# A minibinder against a Streptomyces MerR family regulator

The target is a transcriptional regulator of the MerR family from Streptomyces, and the sequence used may be only one domain of it. The site is a largely nonpolar patch of helices, strands and loops, with acidic side chains around its edge.

Target sequence: MEELAKEAGIPVRTVRFYRERGLISPPRREGRIAWYDDHHLARLRTIAGLLERGHTLTGIADLARTFESGRDVAEVLGLGEPTEETPVRLTPERLADYFEGEVTPENLAAALDLGYLATDGDEIVHMSRRLLEVSAELVREGVPLATVLSAARRVREHADALAELFVSALEAHSDEREPPQLRPLARAVVDAELSMALDRRLRHENTARPPRGPAS

Starting binder, 63 residues: GLTPEERREARAAQVFRVLARGFSKQFDDDEIERLAAELAPVYGVALSFMRRLLDEFLRRRHA

The predicted pose of the binder on its target:
Amino acid sequence: MEELAKEAGIPVRTVRFYRERGLISPPRREGRIAWYDDHHLARLRTIAGLLERGHTLTGIADLARTFESGRDVAEVLGLGEPTEETPVRLTPERLADYFEGEVTPENLAAALDLGYLATDGDEIVHMSRRLLEVSAELVREGVPLATVLSAARRVREHADALAELFVSALEAHSDEREPPQLRPLARAVVDAELSMALDRRLRHENTARPPRGPAS
Amino acid sequence: GLTPEERREARAAQVFRVLARGFSKQFDDDEIERLAAELAPVYGVALSFMRRLLDEFLRRRHA
């Protein structure tokens, strides 16, 4: 338990409290020794993310109990194995505030069709906190939401092709369905290549401007 | 219990009941028709049902 709490960045008593509330599964036991695994760590990080967004421990525990009886909690909240995306629960009013009145019929239909939005009780669940925050920032910077959503469809097409590429490449050299290095290595390659692609694109778009010296 | 069609209708109704709380009622008749045509297939419901649903929850009300 101490190693798990250290890796999760929370006090041991907090991990014990979560276990007593049924928010994480019990450890696997071998004699008197308790073993926690990466599933326990991922769960703790998910709980922390939901708390940071203003969910209550009672609400999180209620969802966990509800779906343990008939459905995977991760599937409903976007917390399923093997996802690292953190969903966001928000009020409808809060969602409207993110987009500054750019909710049109076309944009609403696009967001629902992409599967970004669900409901749970009287609240909305956005499936990815970071996609929500980035989309809202682009809109605040003056990119029309329709443009953001159109780009999201195109990015999804490329992401699907990249996922197929990485899965196929690693299956050819591994017996594992998902090698433990697949996601971090795929992300690192894509991030580096995107960074270099942006550098090439922006260098071609810059007209030469003389640098302004302090005395020029 | 509910038929499969009734389950899809109930799901759509829940979504738009919740969404209506956050949006200004700013959709006119033409916008409602466009939205209904796009979303009826997404939820697997009849166009007439989706139109009535969106009319109830998202239509701009007269002053």

Nothing was tested at the bench, so all structures and changes in binding described here are computed predictions.

At the start, the binder's first helix lay against target Pro92, Thr119 and Ile124, while its second covered target Pro105, Leu108 and Ala109. Each design was built from the current lead, the best sequence up to that point, and compared with it. All mutations are in the binder.

## The two helices and their acidic surroundings

The first design combined Phe23Gln and Leu35Phe and was predicted to weaken binding. Phe23, in the first helix, had rested on target Ala96 and Val103, and Leu35, in the second, on target Pro105, Leu108 and Ala109. The variant had no reliable placement on the target. A polar amide may suit the first patch poorly, or a rigid ring may crowd the second. The starting binder remained the lead.

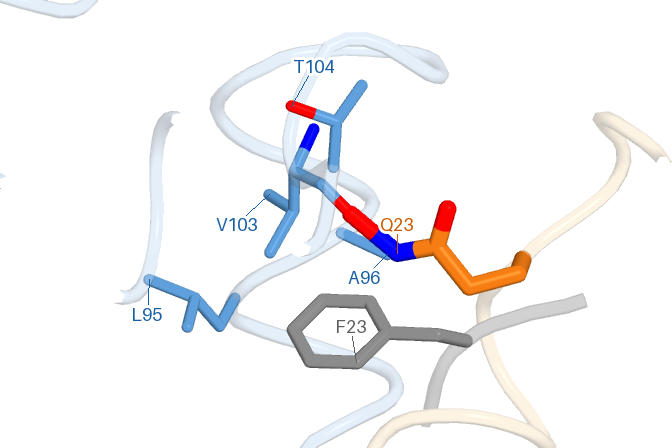
Phe23Gln beside target Leu95, Ala96, Val103 and Thr104, with the old side chain gray, the new one orange and target residues blue. In every panel, a dashed line is a polar contact in that particular model; the text goes by what most predictions agree on, which may be fewer bonds.

Arg21Tyr with Arg34His was predicted to strengthen binding greatly. In the first helix, Arg21 had touched target Pro92, formed a salt bridge with Glu93 and hydrogen-bonded to the Asp122 backbone, whereas the tyrosine made no lasting contact. In the second, His34 traded the arginine's salt bridge with target Glu106 for packing on Pro105. Elsewhere, binder Phe23 gained target Pro92 and Ile124, binder Val15 replaced Phe16 and Leu39 against target Leu112, and binder Arg17 lost its salt bridge. Better seating of the nonpolar face may have outweighed the lost charge pairs. This became the current lead.

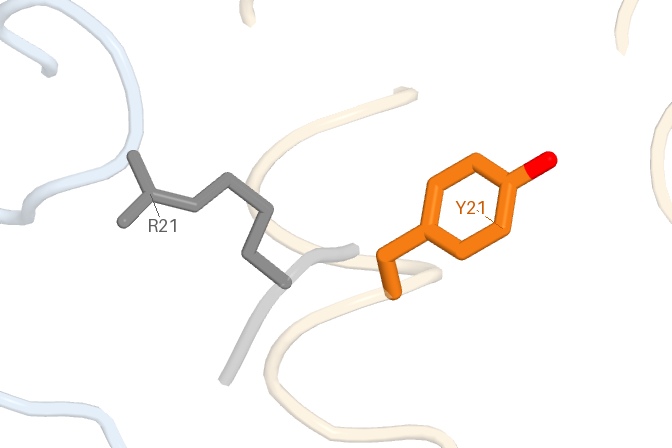
Arg21Tyr, with the old binder laid onto the new pose and no target residue near enough to be drawn.

Next came Glu31Asp and His34Arg, both in the second helix, which were predicted to strengthen binding. The restored arginine kept the packing on target Pro105 and regained the salt bridge with Glu106, while Asp31 only grazed Pro105, as the glutamate had. The charge pair is the visible explanation, though the shorter acid may have contributed. The new lead carried Arg21Tyr and Glu31Asp, with arginine back at 34.

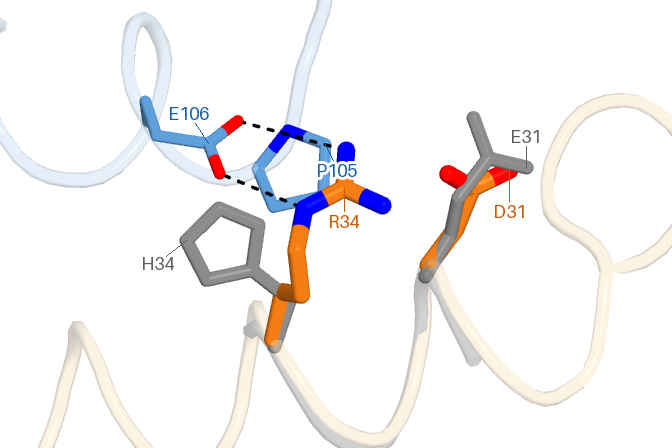
His34Arg and Glu31Asp near target Pro105 and Glu106.

Glu5Arg together with Asp31Glu was predicted to weaken binding sharply, and left no dependable pose. Glu5, early in the first helix, had no stable contact with the target, and Asp31 only skimmed target Pro105. Earlier leads had tolerated Glu31, so these contacts do not explain the loss.

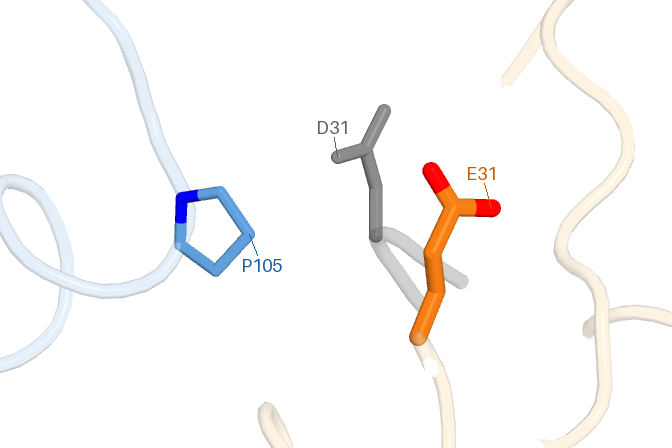
Asp31Glu near target Pro105, with the variant laid onto the earlier design's pose.

With Gln26Met and Glu38Gln, predicted binding was essentially unchanged. Met26, in the first helix, packed on target Pro92 and Glu93, where the glutamine had only brushed Glu93. Gln38, in the second, kept its contacts with target Glu106 and Ala109 while removing a negative charge next to Glu106. Binder Arg11, however, lost its hydrogen bond to the target's Thr119 backbone. Neither mutation was kept.

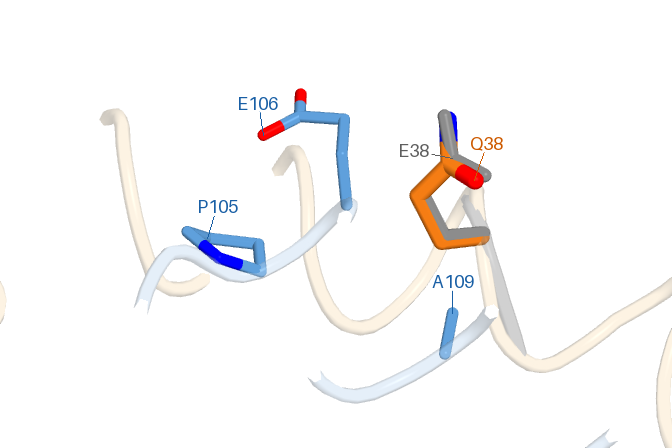
Glu38Gln beside target Pro105, Glu106 and Ala109.

## The connecting loop and the flanks of the site

A design carrying Phe27Val and Arg34Asn was predicted to weaken binding severely, and could not be placed with confidence. From the loop between the helices, Phe27 had covered target Val103, Thr104, Pro105 and Leu108. Valine is probably too small to span that surface, and asparagine cannot replace the salt bridge to target Glu106. Either change could have been responsible.

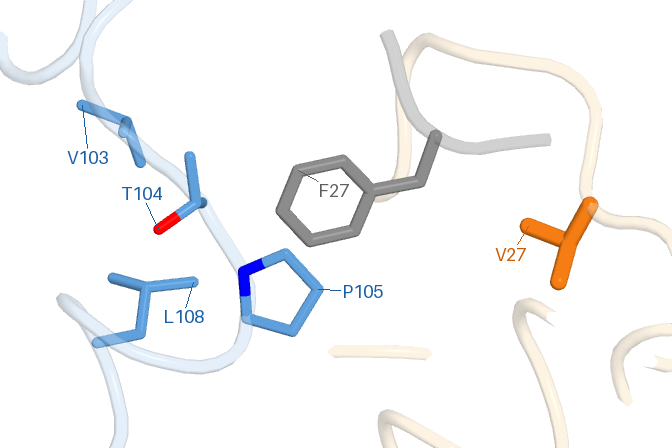
Phe27Val, laid onto the earlier design's pose, with target Val103, Thr104, Pro105 and Leu108.

Pairing Gln14His with Glu38Gln made little difference to predicted binding. His14, in the first helix, kept the hydrogen bond to the target's Gly121 backbone but exchanged the one to Thr119 for packing on Val76, Leu77 and Gly121. Binder Leu2 also reached target Phe67, while Arg11 again lost its backbone bond. The wider footprint brought no net gain, and the lead stood.

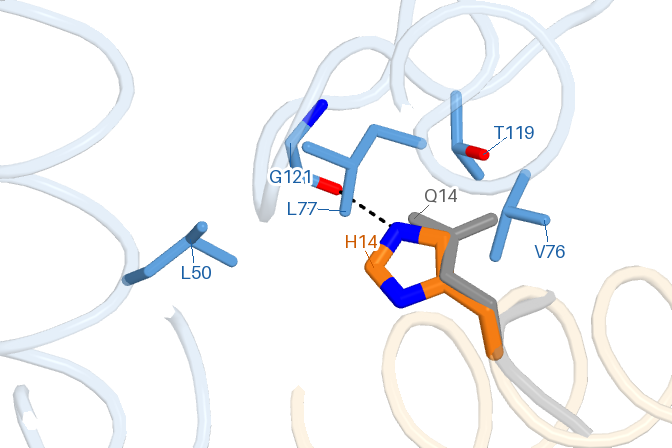
Gln14His with target Val76, Leu77, Thr119 and Gly121, the old binder laid onto the new pose.

Glu38Gln with Arg60Ala also left predicted binding about level. Position 60, in the third helix, made no sustained contact as either residue, so this was a closer look at position 38. Gln38 still lay on target Glu106 and Ala109, although the pose shifted and Arg11's backbone bond disappeared. Relieving the like-charge pairing apparently offered little overall.

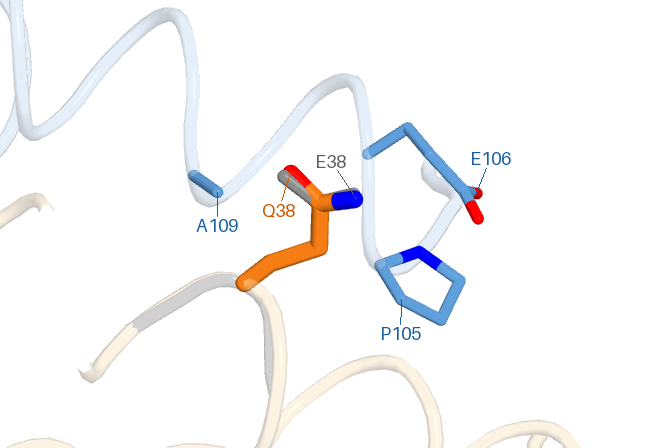
Glu38Gln with target Pro105, Glu106 and Ala109, the old binder laid onto the new pose.

Val15Tyr and Leu35Trp were together predicted to weaken binding greatly. Val15, in the first helix, had fitted against target Leu112 and Thr119, and Leu35 against Pro105. No credible pose emerged with the two aromatic replacements, which suggests that at least one position lacked room for a large ring.

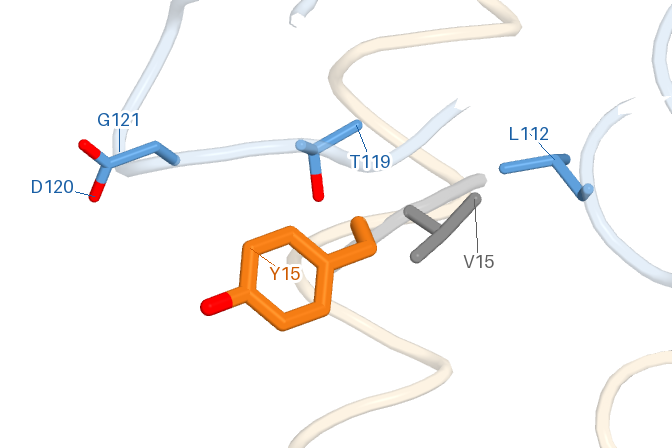
Val15Tyr, laid onto the earlier design's pose, near target Leu112, Thr119, Asp120 and Gly121.

For Arg11Glu plus Glu38Gln, the prediction was roughly unchanged binding. Arg11, in the first helix, had hydrogen-bonded to both the backbone and the side chain of target Thr119. The glutamate held no contact and the pose moved, while Gln38 packed as before. Those hydrogen bonds therefore seemed dispensable, at least alongside Gln38. The lead was retained.

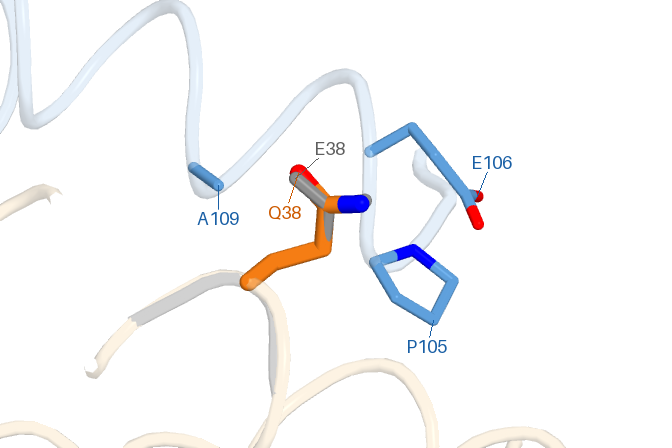
Glu38Gln next to target Pro105, Glu106 and Ala109, with the old binder laid onto the new pose.

## Around target Pro105 and the strand surface

Arg34Met with Leu35Tyr, neighbors in the second helix, was predicted to weaken binding markedly and gave no trustworthy pose. Both original residues had packed on target Pro105. Methionine gives up the charge that paired with target Glu106, and tyrosine adds bulk. Every aromatic tried at 35 had now accompanied a loss, though always with a second mutation.

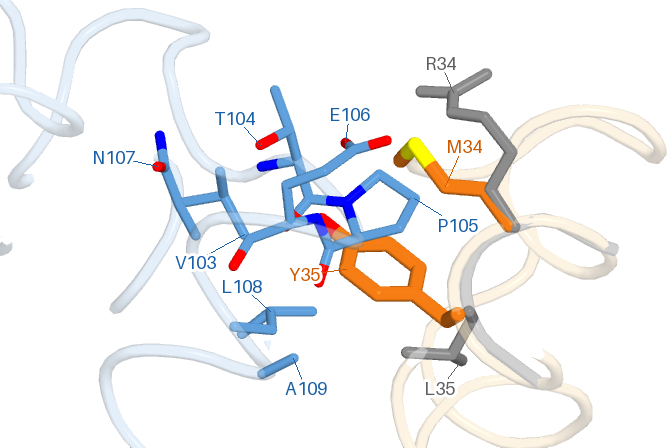
Leu35Tyr and Arg34Met, laid onto the earlier design's pose, along target residues Val103 to Ala109.

Gly22Ala and Glu38Ala had no appreciable effect on predicted binding. Ala22, in the first helix, lightly touched target Pro92, as the glycine had, and also Ile124. Ala38 shed the charge near target Glu106 along with most of its packing. Binder Phe27 slipped off target Val103 and Thr104, and Arg11 lost its backbone bond. Position 38 appeared not to need a long side chain, but neither mutation was carried forward.

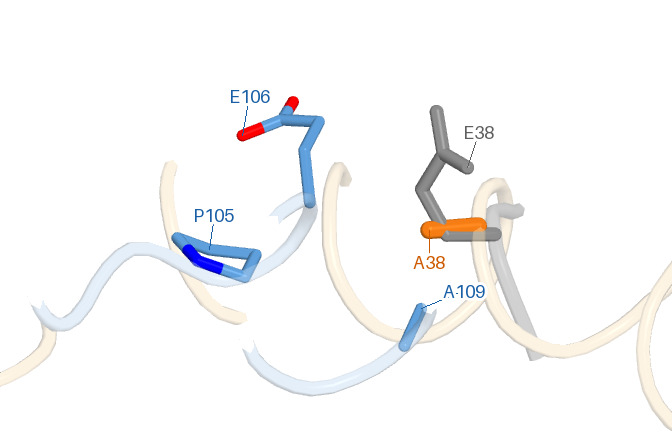
Glu38Ala facing target Pro105, Glu106 and Ala109.

The combination of Val18Leu and Asp31Val was predicted to weaken binding. Leu18, in the first helix, added target Glu123 and Ile124 to the valine's contacts with Thr119 and Asp122, and both Val31 and Glu38 packed on target Pro105. However, binder Val15 left target Leu112, Phe27 left Pro105, and Arg11's backbone bond was lost. The new packing may have come at the expense of better-fitting contacts nearby.

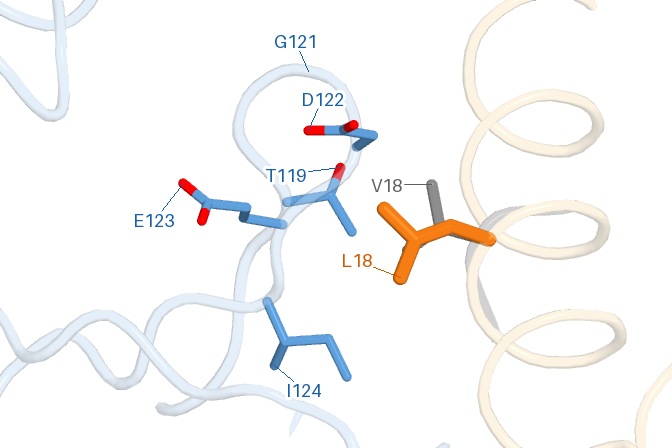
Val18Leu against target Thr119, Gly121, Asp122, Glu123 and Ile124.

Asp31Asn with Arg34Lys was predicted to weaken binding substantially, despite being chemically conservative. No reliable pose was found. Asparagine removes a charge from a position that only grazed target Pro105. Lysine stays positive, but lacks the flat guanidinium group and may not reproduce arginine's fit across target Pro105 and Glu106. The two effects could not be separated.

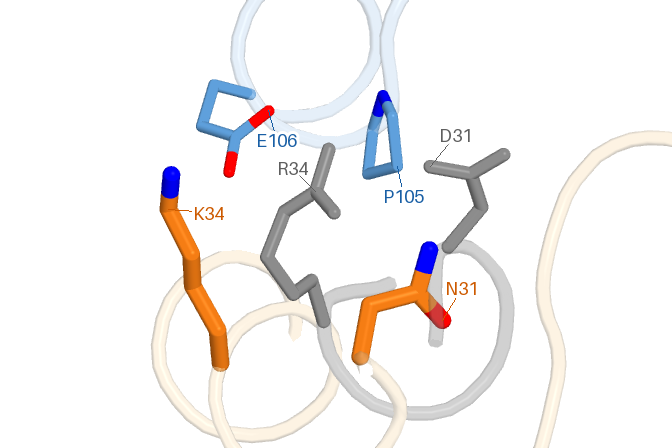
Arg34Lys and Asp31Asn near target Pro105 and Glu106, with the variant laid onto the earlier design's pose.

## The nonpolar center and its border

In the first helix, Arg11Gln and Leu19Asn were predicted to weaken binding heavily, leaving the binder's placement uncertain. Leu19 had sat against target Leu108 and Ile124, where an amide would find few hydrogen-bonding partners. Since an earlier design had given up Arg11's bonds to target Thr119 at little cost, Leu19Asn is the likelier cause.

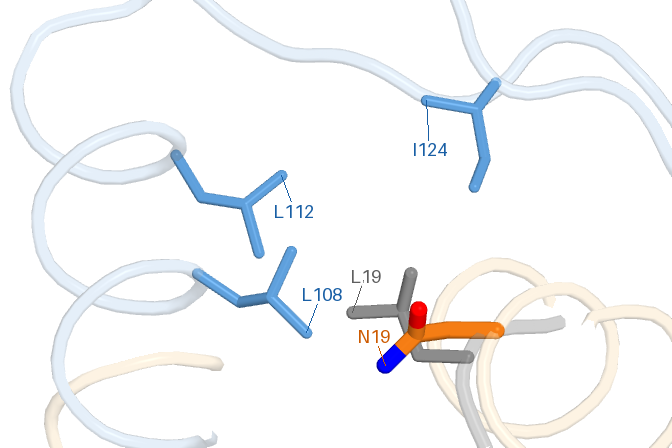
Leu19Asn, laid onto the earlier design's pose, with target Leu108, Leu112 and Ile124.

Glu38Asp with Leu39Met, in the second helix, was predicted to weaken binding by a wide margin. Asp38 touched only target Ala109, and Met39 packed on Leu112, which the leucine had merely brushed. The pose shifted, binder Val42 lost target Ala109, and Arg11's backbone bond went too. Glutamine and alanine had been tolerated at 38, so shortening alone is an unlikely explanation. The methionine may have displaced the helix, or aspartate, a poor helix former, may have unsettled it.

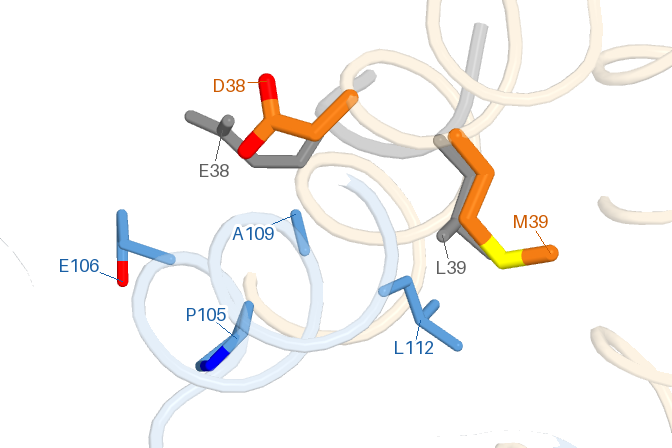
Glu38Asp and Leu39Met beside target Pro105, Glu106, Ala109 and Leu112.

Phe23Tyr with Asp31Lys was predicted to weaken binding drastically, and produced no convincing pose. Phe23 had nestled among target Pro92, Val103, Leu108 and Ile124, a nonpolar setting that may not accommodate a hydroxyl. Lys31 also reversed a charge close to the binder's own Arg34, so the loss cannot be assigned to the tyrosine alone.

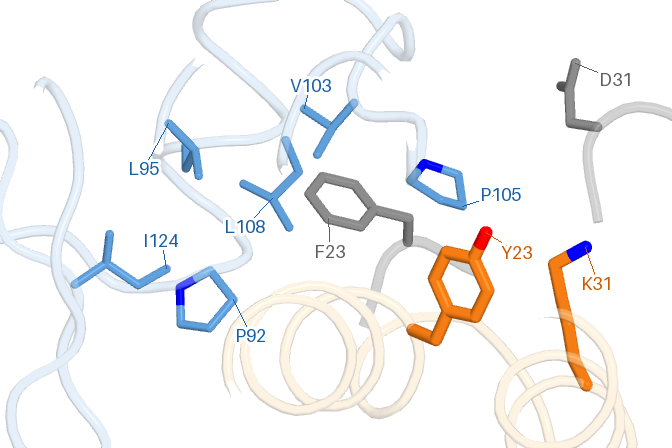
Phe23Tyr and Asp31Lys, laid onto the earlier design's pose, with target Pro92, Leu95, Val103, Pro105, Leu108 and Ile124.

## What the target wants from a binder

The best design overall was the third, which differed from the start by Arg21Tyr and Glu31Asp. It was predicted to bind far more strongly than the starting binder, with a confidently modelled interface.

Final sequence: GLTPEERREARAAQVFRVLAYGFSKQFDDDDIERLAAELAPVYGVALSFMRRLLDEFLRRRHA

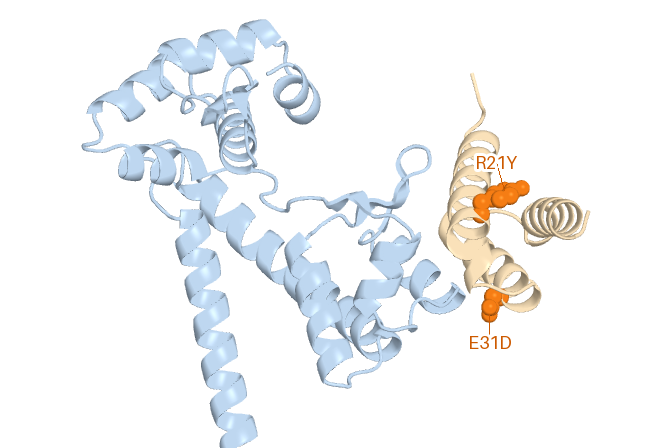
The final complex, with the target pale blue, the binder pale orange and the side chains that differ from the start as orange spheres.

The predictions favor a closely fitted nonpolar face. On the binder, that means phenylalanines at 23 and 27 over the patch around target Val103 and Leu108, leucine at 19 against Leu108 and Ile124, and leucine at 35 on Pro105. Compact valines at 15, 18 and 42 cover the surface around target Thr119, Leu112 and Ala109.

At the edge, the predictions favor binder Arg34, which both packs on target Pro105 and pairs with Glu106, alongside Asp31. They also favor Tyr21 over the starting arginine, although its benefit appears indirect. Binder positions 11, 14, 22, 26 and 60 accepted the changes tried without predicted gain, as did 38 with glutamine or alanine.

The changes to avoid are polar groups at 19 or 23, a small residue at 27, large rings at 15 or 35, and Asp38 combined with Met39. Because mutations always came in pairs, these position-by-position preferences are inferences. Across the designs, extra contacts or relief of a like-charge pairing did not by themselves improve predicted binding, and the fit of the whole face appeared to matter more.